# Nanobody mutations against a nuclear transport factor 2 family protein

The target is a nuclear transport factor 2 family protein from the Sinorhizobium/Ensifer group.

Target sequence: MGTIDRAEIELPVQRQLEAYNARDIEAFMPWWADDCQYYAFPSTLLAGGAVEIRERHIERFKEPDLHGTVLTRIVVGNVVIDHETVARTFPEGKGEVDVVCIYEVENGKIAKAWFKISEQRHL

Starting nanobody, numbered sequentially rather than by an antibody scheme: QVQLVESGGGLVRTGGSLRLSCAASGSISSIYPFKWYRQAPGLQREWIATIFSSGSTIYASSVEGRFTGSRENEETVYLYLNNLEPEDTAVYYCEVEDSYTEELYWGQGTQVTVSS

All structures and binding effects described here are computed predictions, not measurements.

## 1. E102D

Honestly, the E102D mutant looks like a wash for predicted binding, so the starting design remains the current lead. In CDR3, Glu102 forms salt bridges with the target's Arg56 and Arg60 and rests against its Leu46 and Ile117. The shorter aspartate keeps all of these except the Arg60 bridge. Elsewhere, binder Thr50 stops leaning on target Glu52. The Arg60 bridge appears dispensable while the other contacts hold.

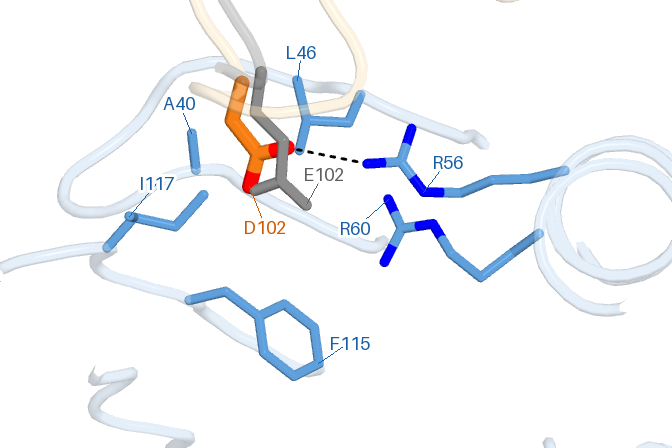
E102D near target Leu46, Arg56, Arg60 and Ile117, with the old side chain in gray, the new one in orange and target residues in blue. Dashes in these pictures mark polar contacts in a single prediction; the text goes by what most predictions agree on, which may be fewer bonds.

## 2. S99Y

S99Y is likely an improvement in predicted binding, and this mutant becomes the current lead. Ser99 in CDR3 only grazes the target's Arg60 and Arg88. Tyrosine reaches farther, lying against target Glu59 and Arg60 and hydrogen bonding to Arg60 and Glu63. A neutral side chain that can both donate and accept hydrogen bonds suits a patch of mixed charge, which may explain the gain.

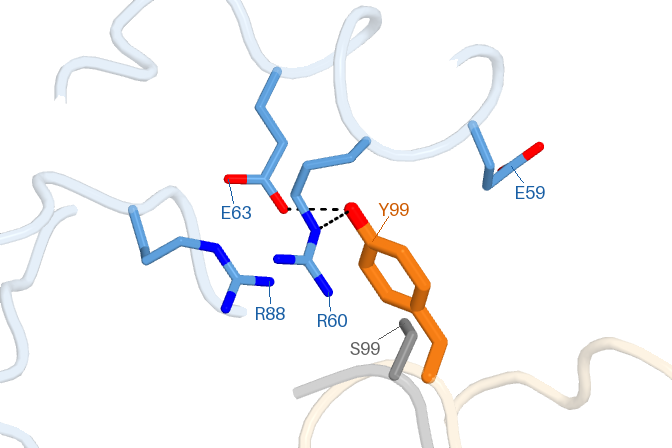
S99Y with target Glu59, Arg60, Glu63 and Arg88.

## 3. F52N

F52N in the binder, when compared with the current lead, produces looser predicted binding and is dropped. Phe52 in CDR2 covers Val51, Glu52 and Glu55 on a target helix. Asparagine trades that coverage for a hydrogen bond to Glu55. Binder Thr50 also loses its hold on target Glu52, and binder Tyr99 comes away from target Glu59. Glutamates have nonpolar stems, and a broad ring over them seems to be worth more than a small polar group.

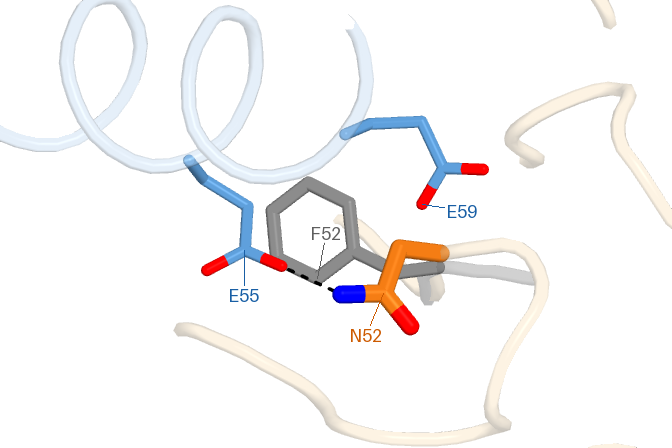
F52N with target Glu55 and Glu59, the old binder superimposed on the new pose.

## 4. S56R

Once the S56R mutation is made, binding is expected to stay level with the current lead, which is kept. Ser56 in CDR2 has no lasting contact with the target, whereas arginine reaches target Glu55 and forms a salt bridge. The pairing brings no clear benefit, perhaps because the attraction only just repays the cost of displacing water and immobilizing a long side chain.

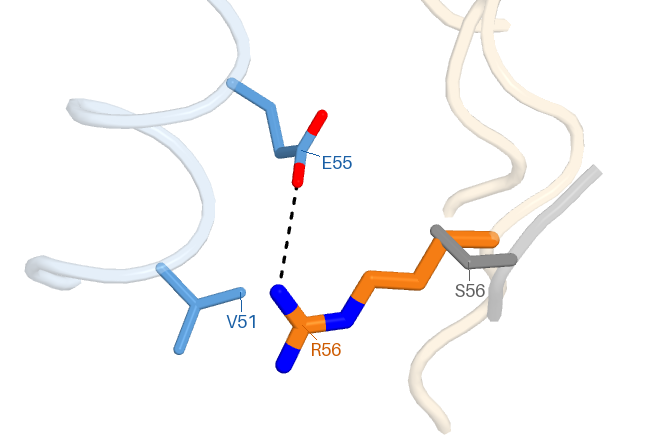
S56R with target Val51 and Glu55.

## 5. Y99Q

The Y99Q mutant looks like a wash in the predictions, and Tyr99 stays. Glutamine gives up the tyrosine's side-chain contacts with target Glu59, Arg60 and Glu63, and instead hydrogen bonds to Arg60 through the backbone. Binder Glu102 also loses its salt bridge to Arg60. An aromatic ring is apparently not essential at position 99. Both residues are neutral, longer than serine and hydrogen bonded to Arg60, though the contacts do not fully explain why they fare alike.

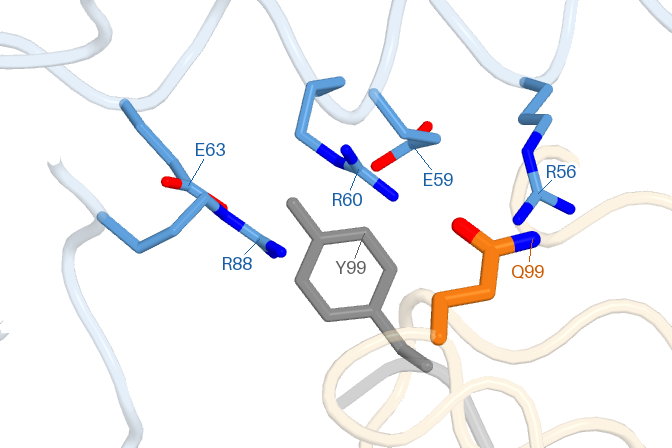
Y99Q with target Glu59, Arg60 and Glu63.

## 6. I31L

I31L is predicted to be an improvement and joins Tyr99 in the current lead. Ile31 in CDR1 touches target Glu59 in the starting design, but has no persistent target contact by this stage, and leucine has none either. The only contact change is that binder Tyr99 no longer lies against Glu59, so the contacts do not explain the gain. Moving the side chain's branch away from the backbone might help the loop settle, but that is conjecture.

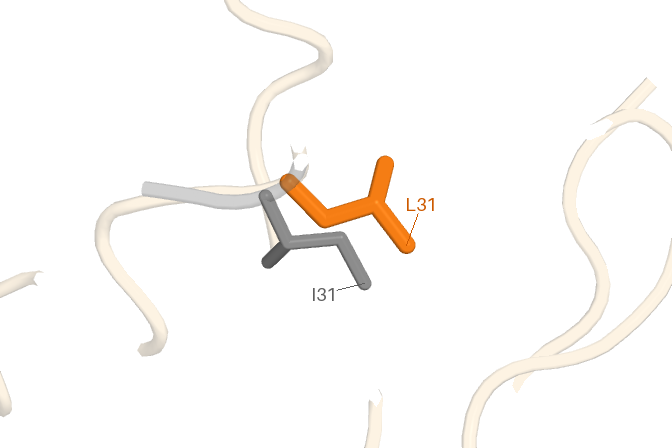
I31L, with no target residue near enough to be drawn.

## 7. S53N and L104V

Together, S53N and L104V produce tighter predicted binding than the current lead, and both are carried forward. In CDR2, Ser53 hydrogen bonds to target Glu59, and asparagine keeps that bond while also nestling against the glutamate. In CDR3, Leu104 touches Thr44 and Leu46 on a target strand, while the smaller valine touches only Thr44. A closer fit at Glu59 or less bulk beside the strand could be responsible. Neither mutation is tested alone, so the credit belongs to the pair.

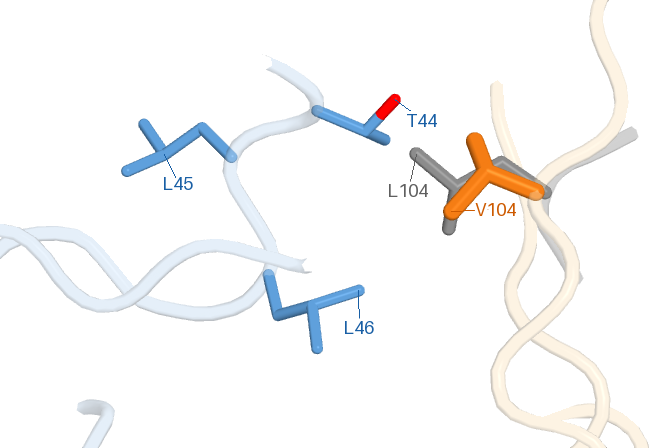
L104V with target Thr44, Leu45 and Leu46.

## 8. Y100D

With Y100D, binding is expected to decrease relative to the current lead, so Tyr100 is retained. This CDR3 ring sits against the target's Phe90 and Pro91. Aspartate still touches Phe90 and gains a salt bridge to target Arg88, but it leaves Pro91 and brings a negative charge close to target Glu63.

Other binder residues adjust. Ser29 meets Pro91, Tyr99 exchanges its hydrogen bond to Glu63 for contact with target Arg56 and a bond to that residue's backbone, and Glu102 loses its bridge to target Arg60. Repulsion and reduced nonpolar contact probably outweigh the additions.

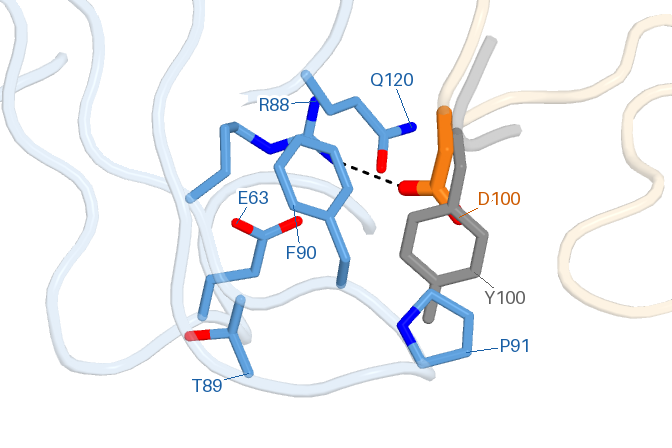
Y100D with target Glu63, Arg88, Phe90 and Pro91.

## 9. Y32N and S54T

Honestly, the mutant combining Y32N and S54T looks like a step backward for predicted binding, and neither mutation is kept. Tyr32 in CDR1 leans on target Glu59, a contact the shorter asparagine does not maintain. At position 54 in CDR2, neither serine nor threonine consistently reaches the target. Losing the ring is the more visible explanation, but an effect of threonine on its loop cannot be excluded.

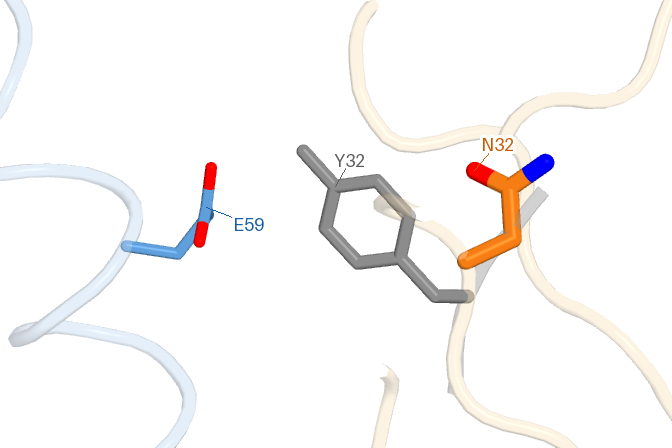
Y32N with target Glu59.

## 10. N53Y and E97Y

The pairing of N53Y and E97Y is likely a large setback for predicted binding and is discarded. In the current lead, Asn53 fits against target Glu59 and hydrogen bonds to it, while Glu97 in CDR3 forms a salt bridge with target Arg56. With tyrosines at both positions, the binder cannot be placed reliably on the target, so there are no new contacts to interpret. Added bulk, lost charge or both may be at fault, and neither mutation can be singled out.

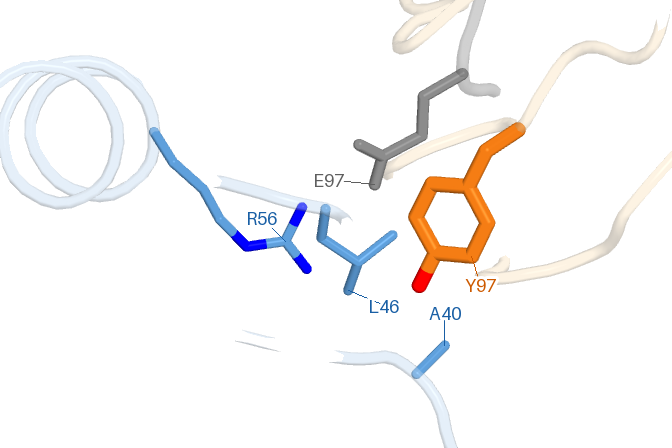
E97Y with target Ala40, Leu46 and Arg56.

## 11. Y99D

Y99D, when compared with the current lead, gives looser predicted binding and is not adopted. Aspartate forms salt bridges with target Arg60 and Arg88, but loses the tyrosine's contact with target Glu59. It also puts a negative charge near target Glu63, which the tyrosine engages through a hydrogen bond. Since neutral glutamine is tolerated here, charge or short reach is a likelier cause than loss of the ring alone. As at position 100, attracting an arginine means approaching a glutamate too.

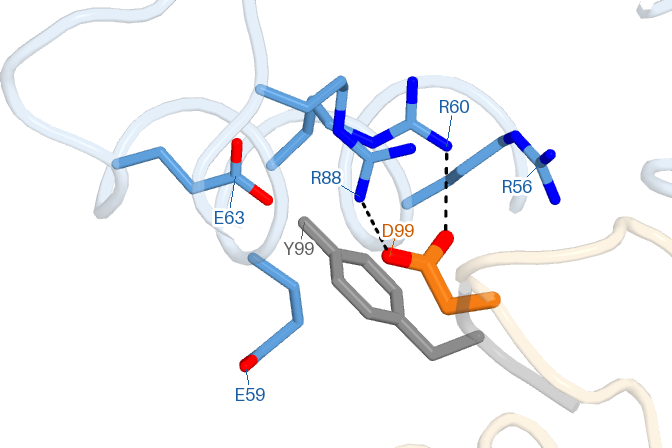
Y99D with target Glu59, Arg60, Glu63 and Arg88.

## 12. Y100W and E102G

Once Y100W and E102G are combined, binding is expected to fall far below that of the current lead, and both are dropped. Tryptophan preserves the tyrosine's contacts with target Phe90 and Pro91 and extends to Thr89. Glycine gives up the glutamate's salt bridges to target Arg56 and Arg60 and its contact with Ile117, and merely brushes Leu46. Emptying position 102 and making CDR3 more flexible is a plausible cause, although the tryptophan's own effect remains unknown.

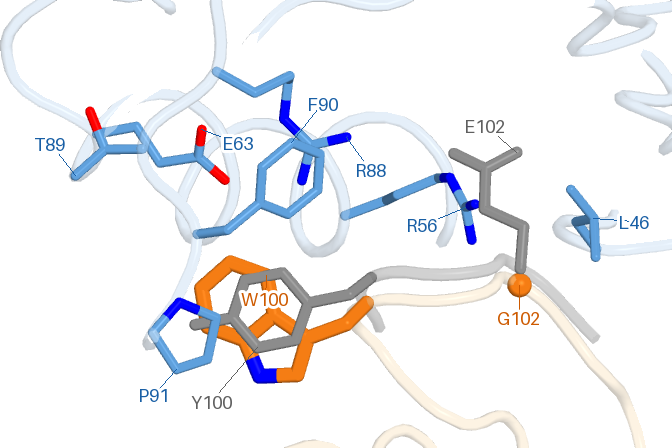
Y100W and E102G with target Leu46, Arg56, Thr89, Phe90 and Pro91.

## 13. E102Y

The E102Y mutant looks like a wash for predicted affinity, so the current lead keeps Glu102. Tyrosine cannot form the salt bridges to target Arg56 and Arg60, but it hydrogen bonds to Arg60, stays against target Ile117 and adds contact with Ala40 and Leu46. Nonpolar contact seems to compensate for the missing charge. Glutamate, aspartate and tyrosine all reach Ile117 and engage an arginine, which may matter more than the charge itself.

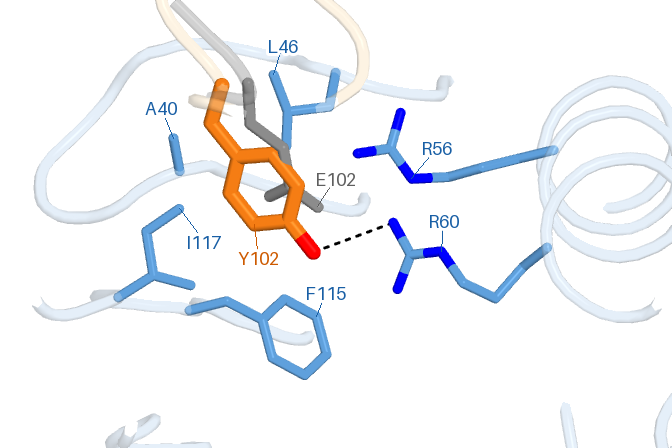
E102Y with target Ala40, Leu46, Arg56, Arg60 and Ile117.

## 14. V104Y

V104Y is predicted to be a major setback, and Val104 stays. Tyrosine keeps the valine's contact with target Thr44 and adds Leu46. However, binder Lys35 loses its hydrogen bond to the Leu46 backbone, and binder Glu102 comes off target Ile117. The earlier leucine also touches Leu46 while leaving those interactions intact, so the trouble probably lies in the larger, rigid ring disturbing the fit along this strand.

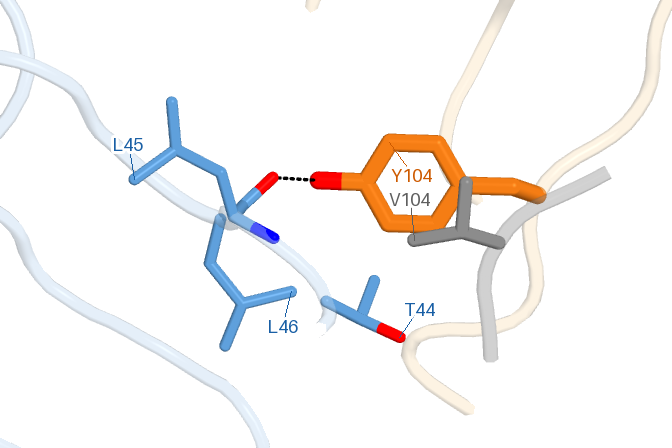
V104Y with target Thr44, Leu45 and Leu46.

## 15. F52L

F52L in the binder produces much looser predicted binding than the current lead and is set aside. Of the target residues under the phenylalanine, leucine retains Glu55 but loses Val51 and Glu52. Being hydrophobic is apparently not enough here. Both leucine and asparagine fail to span this stretch of helix, which suggests that the breadth and flatness of the ring matter.

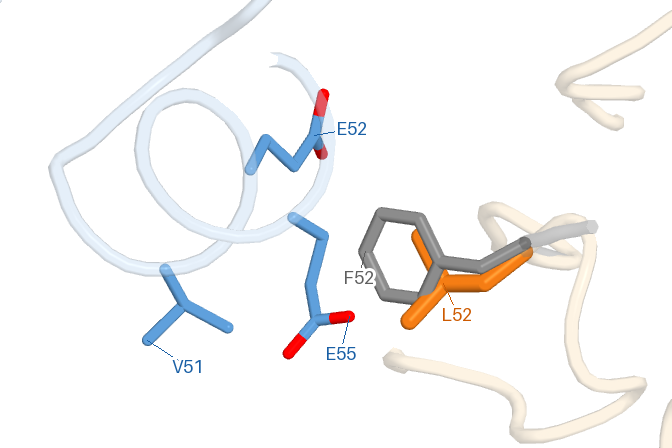
F52L with target Val51, Glu52 and Glu55.

## 16. T50R

With T50R, binding is expected to drop sharply relative to the current lead, so Thr50 is kept. This CDR2 threonine touches target Glu52 and hydrogen bonds to it. Arginine stays in contact and forms a salt bridge, but binder Lys35 loses its own bridge to Glu52, and its hydrogen bond shifts from the backbone of target Leu46 to that of Leu45. Binder Ile58 also loses contact with target Val51. The arginine seems to compete for a glutamate that already has a partner, crowding its neighbors as it does so.

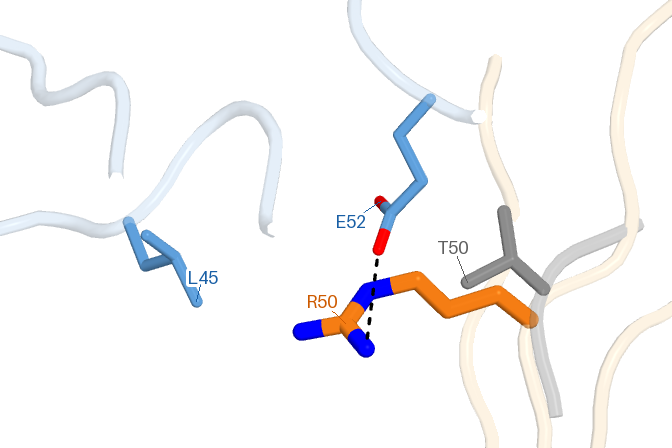
T50R with target Leu45 and Glu52.

## Best design and what the target wants

The best design is mutant 7, carrying I31L, S53N, S99Y and L104V. It is predicted to bind far better than the starting nanobody, and its interface is modelled with confidence.

Final sequence: QVQLVESGGGLVRTGGSLRLSCAASGSISSLYPFKWYRQAPGLQREWIATIFNSGSTIYASSVEGRFTGSRENEETVYLYLNNLEPEDTAVYYCEVEDYYTEEVYWGQGTQVTVSS

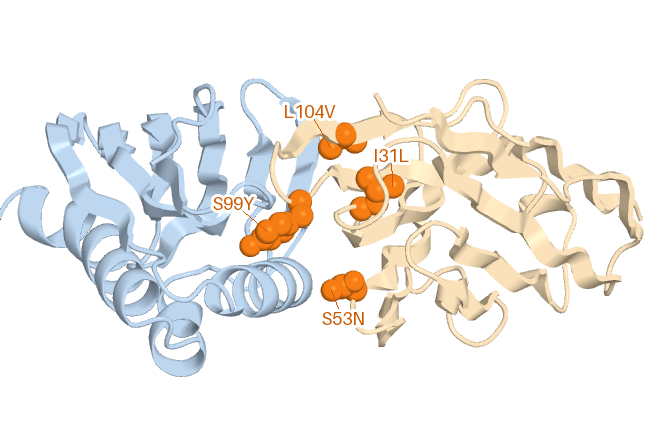
The whole final complex, with the target in pale blue, the binder in pale orange and the side chains that differ from the start as orange spheres.

Along the target helix bearing Val51, Glu52 and Glu55, the predictions favor a broad ring at binder position 52, flanked by Ile58 and a small hydrogen-bonding Thr50. This arrangement leaves binder Lys35 free to link target Glu52 with the backbone of target Leu46. Farther along, binder Tyr32 and Asn53 meet target Glu59, and binder Glu97 pairs with target Arg56, though these choices are tested only in double mutants. Leucine is favored at binder position 31 without an evident contact.

In CDR3, the predictions favor a neutral, polar residue with some reach at position 99, either tyrosine or glutamine, and tyrosine at 100 against target Phe90 and Pro91. Position 102 accepts glutamate, aspartate or tyrosine, each touching target Ile117 and a nearby arginine. Position 104 suits a modest aliphatic side chain beside target Thr44.

The predictions argue against aspartate near target Glu63, shrinking binder Phe52, and bulky replacements at binder positions 50 and 104. They also disfavor the combinations Y32N with S54T, N53Y with E97Y, and Y100W with E102G. No mutant that adds a salt bridge improves predicted binding here, so preserving the existing fit appears to matter more than pairing every target charge.